# Side-chain changes in an antibody against a cysteine proteinase inhibitor

The target is a cysteine proteinase inhibitor from Pentapetalae.

Target sequence: MAKVGGIKEAGGSANSLEVDNLAKFAVDEHNKKENALLQFGKVVNVKQQVVAGTVYYITLEAKDGDQKKVYEAKVWVKPWLDFKEVQEFKPIA

Starting antibody Fv, with heavy and light chains each numbered sequentially: VH: QVQLQESGAGLVKPSETLSLTCGVAGGSIRKKPWSWIRQPPGKGLEWIGEILDNGKANYNPSLKSRVTISVDTSKSQFSLKLSSVTAADTAVYYCARLTLMDGGSQVLDYWGQGTLVTVSS VL: DIQMTQSPSILSASVGDRVTITCRASQSISHALAWYQQKPGKAPTLVIYDASSLQSGVPSRFSGTESGTEFTLTISSLQPDDFATYYCQQSKDMPFTFGQGTKLEIK

In silico complex, binder last:
């Protein structure tokens, strides 16, 4: 079966620690950019697009004050460069 | 706004090392992958490799044994060294910035003007 | 490495013509495909990204399509400024690879 560059569910082979670190990174970058105070909770779901590296679509929970909210972070990773960049961070409607 | 400019010797002797520098102006060199690309006269484009401001690089396997890319963030520069050159390494050399587009393609959206390096005895 | 095979190598056309350039990937790259225009003595410039999306500032007469591993660049009504060499580039896997180019010449 040929692999395609579309978005698909991350399998059990996705390193949960690496994904948690990417999620924390995305929350920290969002806080810096928006002058916000979100507190990272946990990863809810991960999808990925394999395109010369990986683009992760991370569904995560974070607290905004006392309220637990759900966000999606789009994170571009090239692990051979130790490169990561948050492309988009948005609440889930 | 980002401007890239290649510099270095335009003539290199066979078996010696080709050495080029790319200056980055009008934007930060940090937190973005930067690439070298070459084009032999009248021929197509070949991606050489990329580097990040942390000094980590990735190379085209076809050139990996002979290529080193490095970065100097204090000078806003990154560089290319290609060892043991032959006439086949004669090309216009470009530096460029990599950008991820919304649908997942990675493109070279800013290029230097290019510099011809001729390998000749 | 993913090979990108571009055709034709040379295309002769007149102003006003509709022209199509084809790029074929050796394996699935989905929409991780870009098209560049290069004029003599100049660096390439981005025309199309994500197989079919038009780069800002590029005239709407340029378009891209994708069908399986076959990608096309179409110019609907050729203008004098469009005579150049065109390259496709895949970004699905490293190393990035380009098609061999199509030189679009005035007839």
């Amino acid at each position: 079966m040929a692999k395609v560059g579309g978005i698909k569910e991350a399998g059990g082979s996705a390193n949960s620690l690496e994904v948690d670190n990417l999620a924390k990174f995305a929350v920290d970058e969002h806080n810096k950019k928006e002058n916000a105070l979100l507190q990272f909770g946990k990863v809810v779901n991960v999808k990925q697009q394999v395109v010369a590296g990986t683009v992760y679509y991370i569904t995560l929970e974070a607290k905004d004050g006392d309220q637990k909210k759900v966000y999606e972070a789009k994170v571009w990773v090239k692990p051979w460069l130790d490169f990561k960049e948050v492309q988009e961070f948005k609440p889930i409607a | 706004q980002v401007q890239l400019q290649e510099s270095g010797a335009g003539l290199v002797k066979p078996s010696e090392t080709l050495s080029l520098t790319c200056g980055v102006a009008g934007g930060s060199i940090r937190k973005k992958p930067w690439s070298w690309i070459r084009q032999p006269p009248g021929k197509g484009l070949e991606w050489i490799g990329e580097i990040l401001d942390n000094g980590k690089a990735n190379y085209n396997p076809s050139l990996k044994s002979r290529v080193t890319i490095s970065v100097d963030t204090s000078k806003s520069q990154f560089s290319l060294k290609l060892s043991s050159v032959t006439a086949a390494d004669t090309a216009v050399y470009y530096c460029a910035r990599l950008t991820l587009m919304d649908g997942g393609s990675q493109v070279l959206d800013y290029w230097g003007q290019g510099t011809l390096v001729t390998v000749s005895s | 490495d993913i090979q990108m095979t571009q055709s034709p190598s040379i295309l002769s056309a007149s102003v006003g013509d509709r022209v199509t350039i084809t790029c074929r990937a050796s394996q699935s790259i989905s929409h991780a495909l870009a098209w560049y225009q290069q004029k003599p003595g100049k660096a390439p410039t981005l025309v199309i990204y994500d197989a079919s999306s038009l780069q800002s500032g590029v005239p709407s007469r340029f378009s891209g399509t994708e069908s399986g591993t076959e990608f096309t660049l179409t110019i609907s009504s050729l203008q004098p400024d469009d005579f150049a060499t065109y390259y496709c580039q895949q970004s699905k896997d490293m190393p990035f690879t380009f098609g061999q180019g199509t030189k679009l010449e005035i007839k």

Nothing here is measured: every structure and every effect on binding is a computed prediction.

## The loops around target K78 and W80

Round 1. Does the variant with heavy E50L and heavy G104F bind more tightly than the starting design?

Prediction: No, binding is far weaker. Heavy E50 forms a salt bridge with target K78, hydrogen-bonds to W80 and rests against L81. Leucine can make neither polar contact, while phenylalanine adds bulk where heavy G104 grazes target Q49 and V51. The variant has no reliable pose, so either change could be responsible.

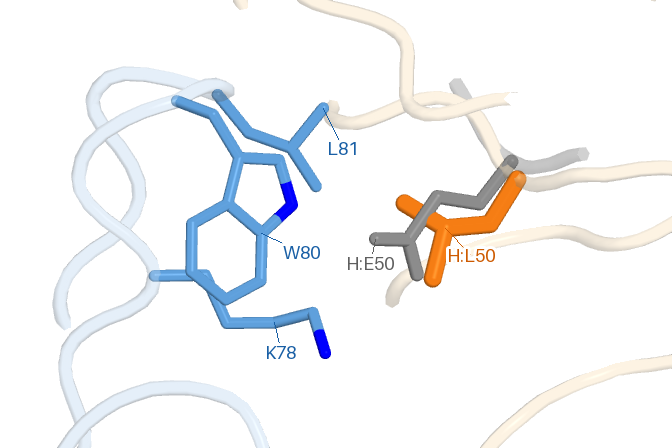
Heavy E50L is overlaid on the earlier pose near target K78, W80 and L81, with the old side chain gray, the new one orange and target residues blue. In every panel, a dashed line is a polar contact in that particular model; the discussion ignores those that don't recur across predictions.

Round 2. Before heavy G103A and heavy Q106P go on an order sheet, do they hurt binding?

Prediction: Yes, binding suffers badly. The heavy G103 backbone hydrogen-bonds to target Q49, and heavy Q106 to target K78 and the backbone of V51 and A52. Proline lacks glutamine's amide and both changes restrict the loop, plausible causes that the uncertain pose cannot confirm.

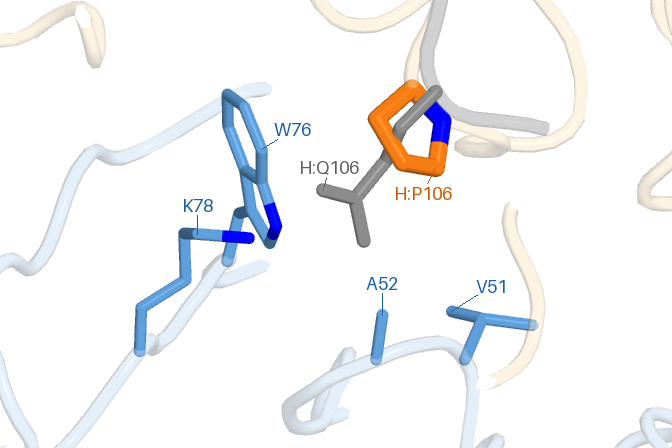
Heavy Q106P is overlaid on the earlier pose beside target V51, A52, W76 and K78.

Round 3. Is binding diminished in the light M94E variant?

Prediction: No, it is enhanced, and this becomes the working design. Methionine lies against target A52 and W80. Glutamate gives up A52 but stays against W80, hydrogen-bonds to it and forms a salt bridge with K78. An acid appears to suit this pairing of a positive charge and an indole NH.

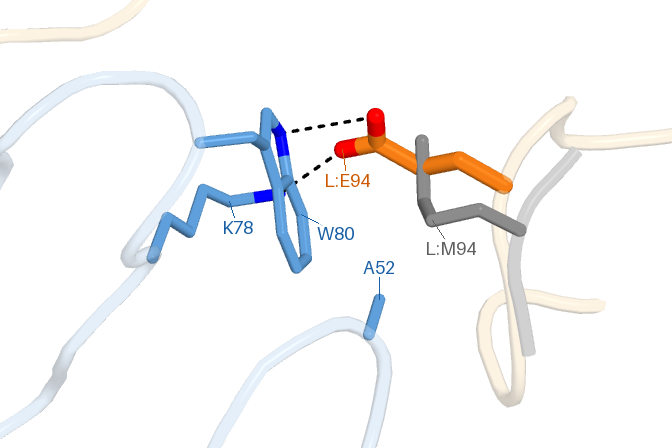
Light M94E is shown with target A52, K78 and W80.

Round 4. Is binding lost with light E94W?

Prediction: Yes, it declines sharply, so light E94 stays. Tryptophan still touches target W80, but the hydrogen bond and the K78 salt bridge disappear. Aromatic bulk seems a poor substitute for those polar contacts.

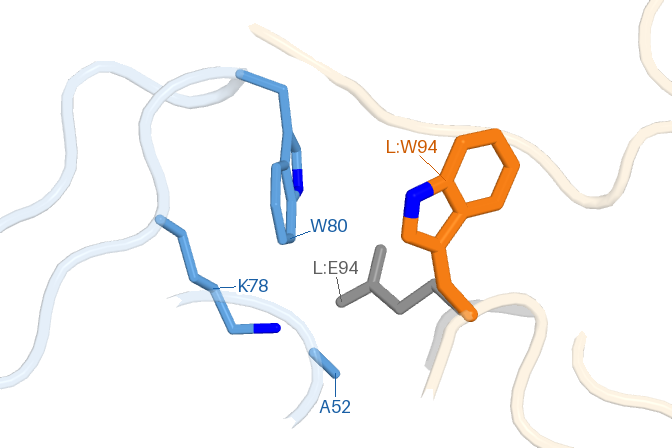
Light E94W is shown with target A52, K78 and W80.

## Heavy CDR2 and the light-chain loops

Round 5. True or false: heavy N54S with light S91K changes binding very little.

Prediction: False; binding deteriorates greatly. Heavy N54 hydrogen-bonds to the backbone of target L81, which the shorter serine may not reach. Light S91 skims target V51 and A52, a nonpolar spot that may not accommodate lysine. No dependable pose emerges to test either idea.

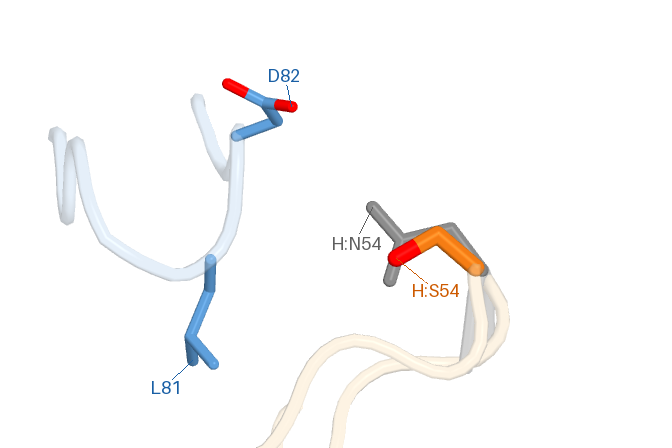
Heavy N54S appears beside target L81 and D82.

Round 6. True or false: heavy K56I with light D50W would outperform the working design.

Prediction: False, it would fall far short. Isoleucine keeps heavy K56's contact with target L81 but loses the salt bridge to D82. Light W50 reaches target G5 and Q49, where aspartate has no steady partner, while the heavy D102 backbone loses its hydrogen bond to target K74. The added packing apparently cannot repay the polar losses.

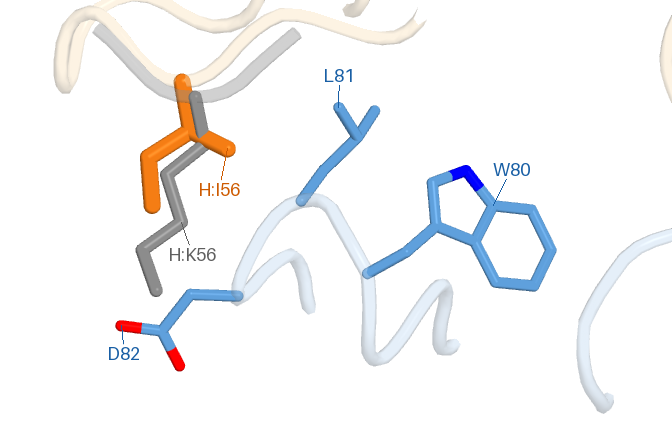
Heavy K56I appears beside target W80, L81 and D82.

## Heavy CDR3 and the light-chain loops

Round 7. Does the variant with heavy L100Y and light H31W bind more tightly than the working design?

Prediction: No, binding is weaker. Heavy Y100 keeps leucine's contacts with target V55, W76 and Q87 and adds K74. Light W31 keeps target G5 and adds K3, which light D50 and S52 now also touch. These gains do not explain the decline.

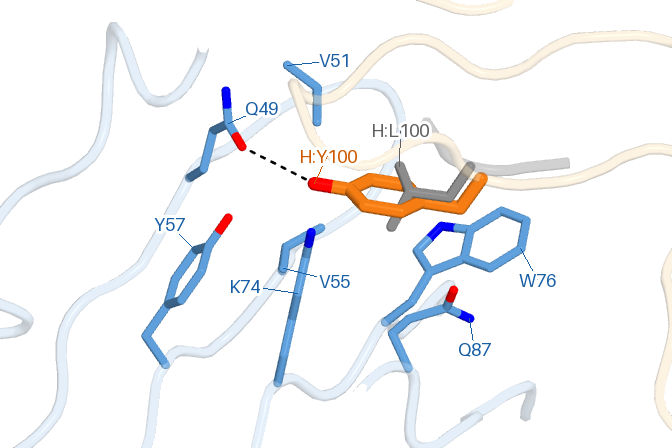
Heavy L100Y is drawn with target residues including V55, K74, W76 and Q87.

Round 8. Would including heavy D102P and light A32L in an order hurt binding?

Prediction: No, the pair helps, and both changes join the working design. Proline preserves the contact with target A2 and the backbone hydrogen bond to K74, and may steady the loop. Leucine reaches target V51, where alanine makes no lasting contact, and light E66 gains a salt bridge with target K3. Neither change can be credited alone.

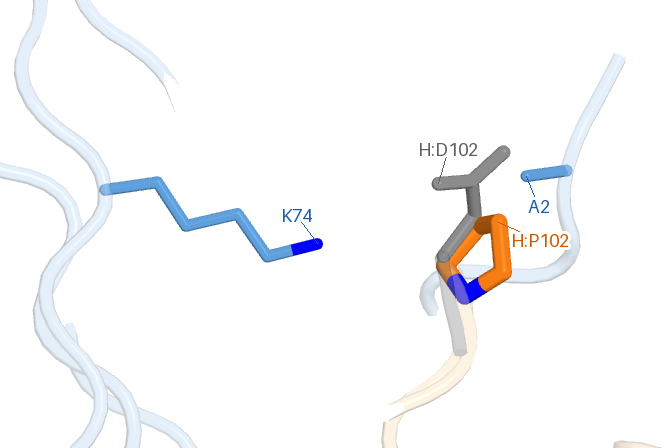
Heavy D102P is drawn with target A2 and K74.

Round 9. Is binding diminished with heavy L98M and light K92W?

Prediction: Yes, greatly. Heavy L98 sits against target W76, whereas methionine only brushes W76 and K78. Light W92 retains the backbone hydrogen bond to target A52. Looser packing may contribute, though a cost from the bulky tryptophan cannot be excluded.

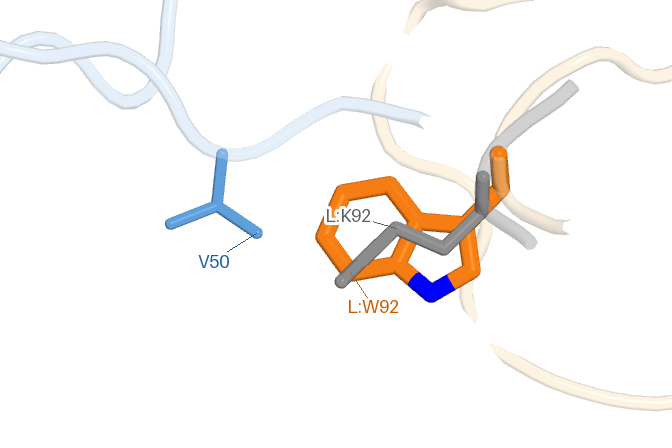
Light K92W is shown beside target V50.

Round 10. Is binding lost with light H31Y?

Prediction: No, it is preserved at about the same level. Both rings lie against target K3 and G5. Tyrosine adds a hydrogen bond to target Q49, and light D50 now touches target K3, without evident benefit. The working design keeps histidine.

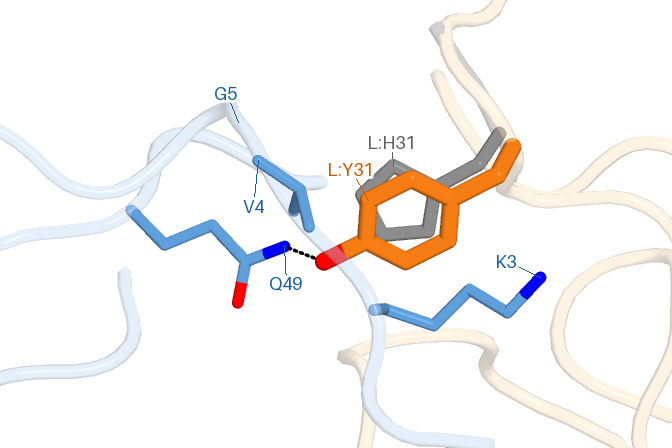
Light H31Y is shown with target K3, V4, G5 and Q49.

## Around target F83 and the target's N-terminus

Round 11. True or false: heavy L52M with heavy K56Y makes little difference to binding.

Prediction: False; binding deteriorates severely. Heavy L52 contacts target L81 and F83, and heavy K56 pairs with target D82. Tyrosine removes the positive charge, as isoleucine does in round 6. That is a possible shared cause, but this variant cannot be placed reliably on the target.

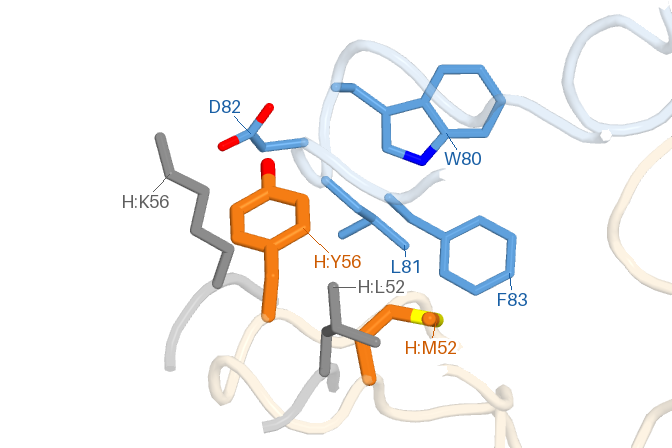
Heavy K56Y and heavy L52M appear with target W80, L81, D82 and F83.

Round 12. True or false: heavy L52F with light L32N would outperform the working design.

Prediction: False, it would underperform. Phenylalanine keeps target F83 but loses L81, and asparagine hardly reaches target V51, which light L32 covers. Heavy P33 gains contact with target W76, yet thinner packing at the two changed sites may outweigh it.

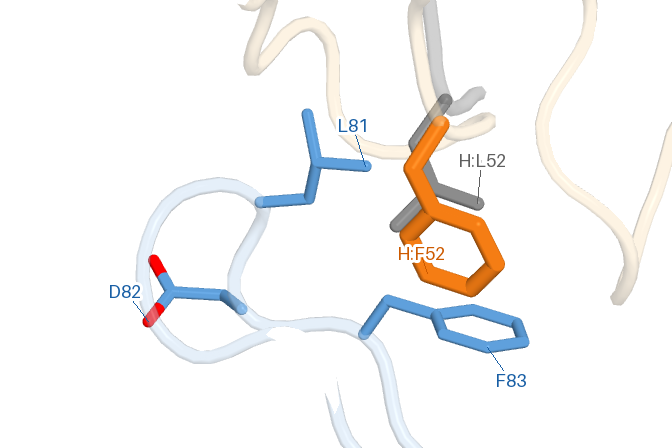
Heavy L52F appears with target L81, D82 and F83.

Round 13. Does the variant with light H31N and light S52T bind more tightly than the working design?

Prediction: No, binding is essentially unchanged, and neither change is kept. Asparagine gives up target K3 and G5 and only grazes Q49, while threonine loses serine's faint touch on K3. The salt bridge from light E66 to target K3 also goes, suggesting that these contacts contribute little.

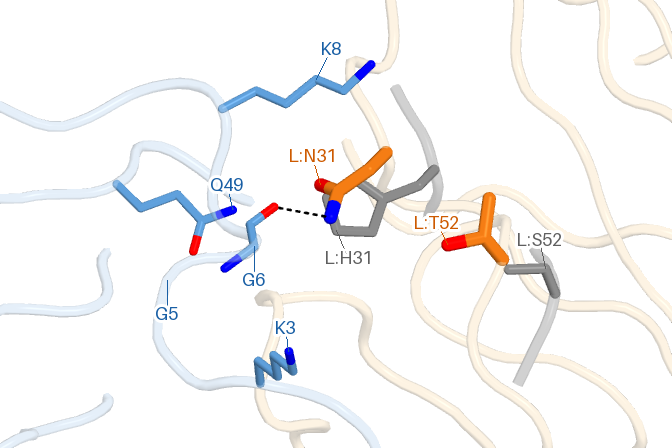
Light H31N and light S52T are drawn with target K3, G5, G6, K8 and Q49.

Round 14. Before ordering heavy G103K with heavy G104Q, should we expect them to hurt binding?

Prediction: Yes, binding suffers heavily. Heavy Q104 turns a glancing contact into packing against target Q49, V51 and V55, plus a hydrogen bond to Y57. However, heavy K103 loses glycine's backbone hydrogen bonds to target K3 and Q49, and light H31 and E66 lose target K3 too. The loop may need glycine's small size or flexibility.

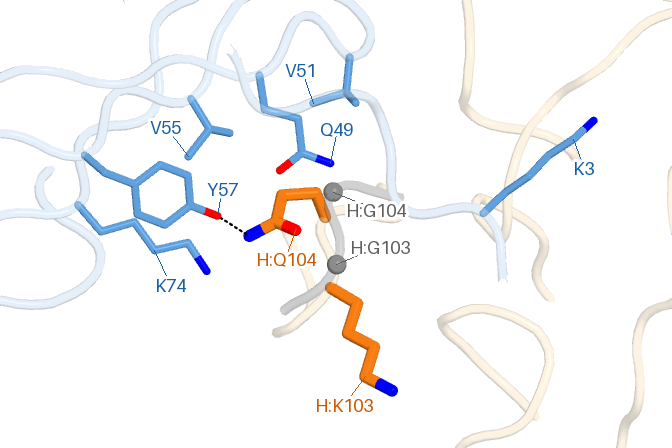
Heavy G104Q and heavy G103K are drawn with target K3, Q49, V51, V55, Y57 and K74.

Round 15. Is binding diminished with heavy P33N and light H31E?

Prediction: Yes, by a wide margin. Asparagine keeps proline's contact with target F83, while glutamate leaves target K3 and merely skims V4 and G5. Heavy N54 gains contacts, but heavy K32 loses its salt bridge to target E85, heavy E50 loses target W80 and L81, and heavy D53 nears the like charge of target E85. This wider disturbance may explain the drop.

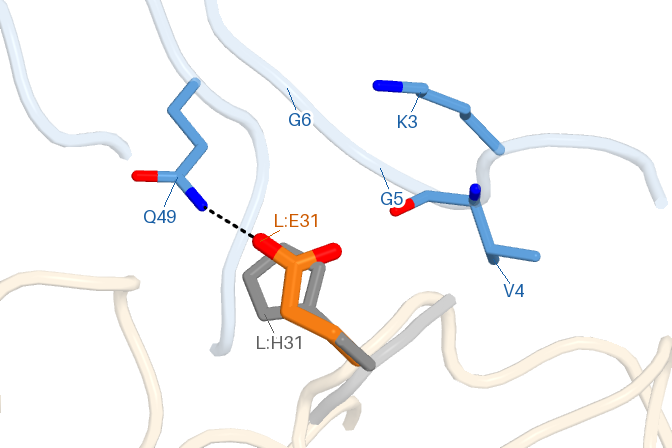
Light H31E is shown with target K3, V4, G5, G6 and Q49.

Round 16. Is binding lost with heavy L52N and light S30D?

Prediction: No, it improves, and both changes enter the working design. Asparagine stays against target F83 and trades leucine's packing on L81 for hydrogen bonds to the backbone of L81 and D82. Heavy P33 gains target W76 and L81. Light D30 just reaches target V50, where serine has no steady contact. The hydrogen bonds seem the likelier cause, though neither change is tested alone.

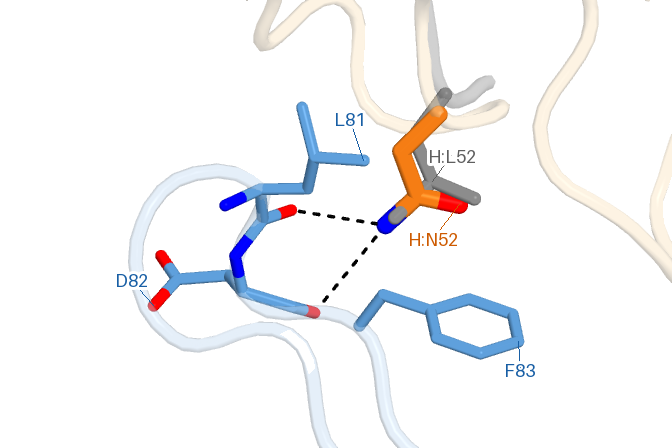
Heavy L52N is shown with target L81, D82 and F83.

## The strand surface at target W76 and E85

Round 17. True or false: heavy L98Y changes binding very little.

Prediction: False; binding deteriorates. Despite its size, tyrosine makes only marginal contact with target W76, against which leucine packs, and heavy P33 loses target L81. As methionine also fits loosely here, leucine's shape appears to matter.

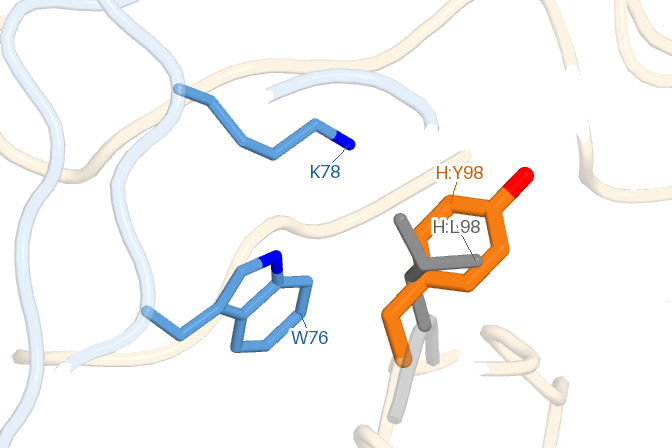
Heavy L98Y appears beside target W76 and K78.

Round 18. True or false: heavy K32Y with heavy Q106M would outperform the working design.

Prediction: False, it would bind less well. Tyrosine forfeits the salt bridge to target E85 and scarcely meets F83. Methionine lies against target V51, A52 and W76 but lacks glutamine's hydrogen bonds to K78 and the A52 backbone. Either polar loss could matter, even with heavy K31 now touching target E85.

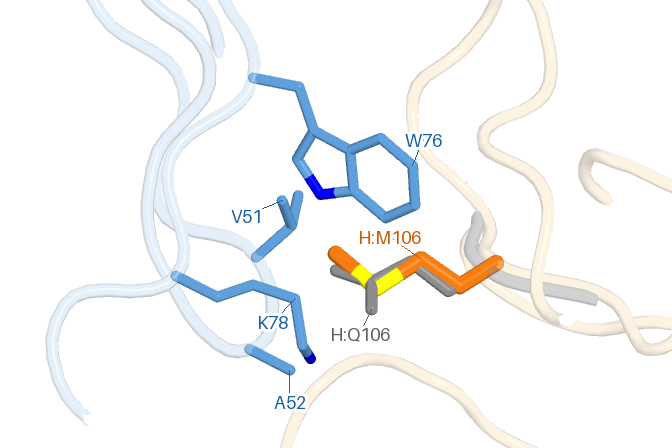
Heavy Q106M appears beside target V51, A52, W76 and K78.

## The whole interface

The best design in the series is that of round 16, predicted to bind far better than the start. It carries heavy L52N and D102P with light S30D, A32L and M94E.

Final sequence: VH: QVQLQESGAGLVKPSETLSLTCGVAGGSIRKKPWSWIRQPPGKGLEWIGEINDNGKANYNPSLKSRVTISVDTSKSQFSLKLSSVTAADTAVYYCARLTLMPGGSQVLDYWGQGTLVTVSS VL: DIQMTQSPSILSASVGDRVTITCRASQSIDHLLAWYQQKPGKAPTLVIYDASSLQSGVPSRFSGTESGTEFTLTISSLQPDDFATYYCQQSKDEPFTFGQGTKLEIK

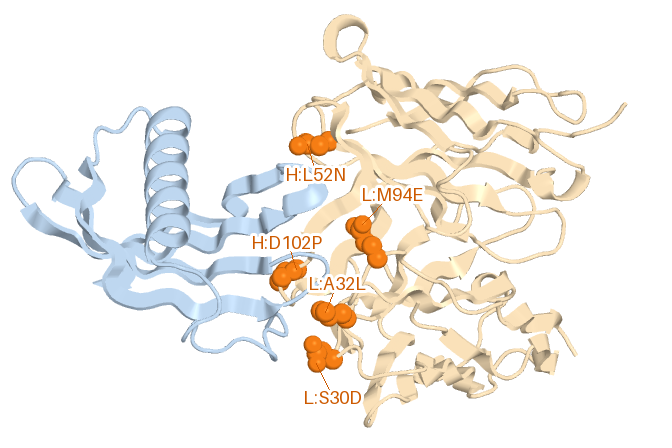
The final complex shows the target in pale blue and the binder in pale orange, with side chains that differ from the start as orange spheres.

The predictions favor acids facing target K78 and W80, at light 94 and heavy 50, and leucine at heavy 98 against target W76. Single changes support light E94 and heavy L98. The other preferences rest on paired changes and are less certain.

Along target L81 to E85, they favor asparagines at heavy 52 and 54 to hydrogen-bond to the backbone, lysines at heavy 56 and 32 to pair with target D82 and E85, and proline at heavy 33 for packing. In heavy CDR3, they favor L100, P102, the small G103 and G104, and the amide of Q106. Light L32 supplies a nonpolar partner for target V51, while light 31 tolerates tyrosine or asparagine.

The predictions argue against giving up the salt bridges to target K78, D82 and E85 for hydrophobic bulk, enlarging the heavy CDR3 glycines, or assuming that more contact means tighter binding.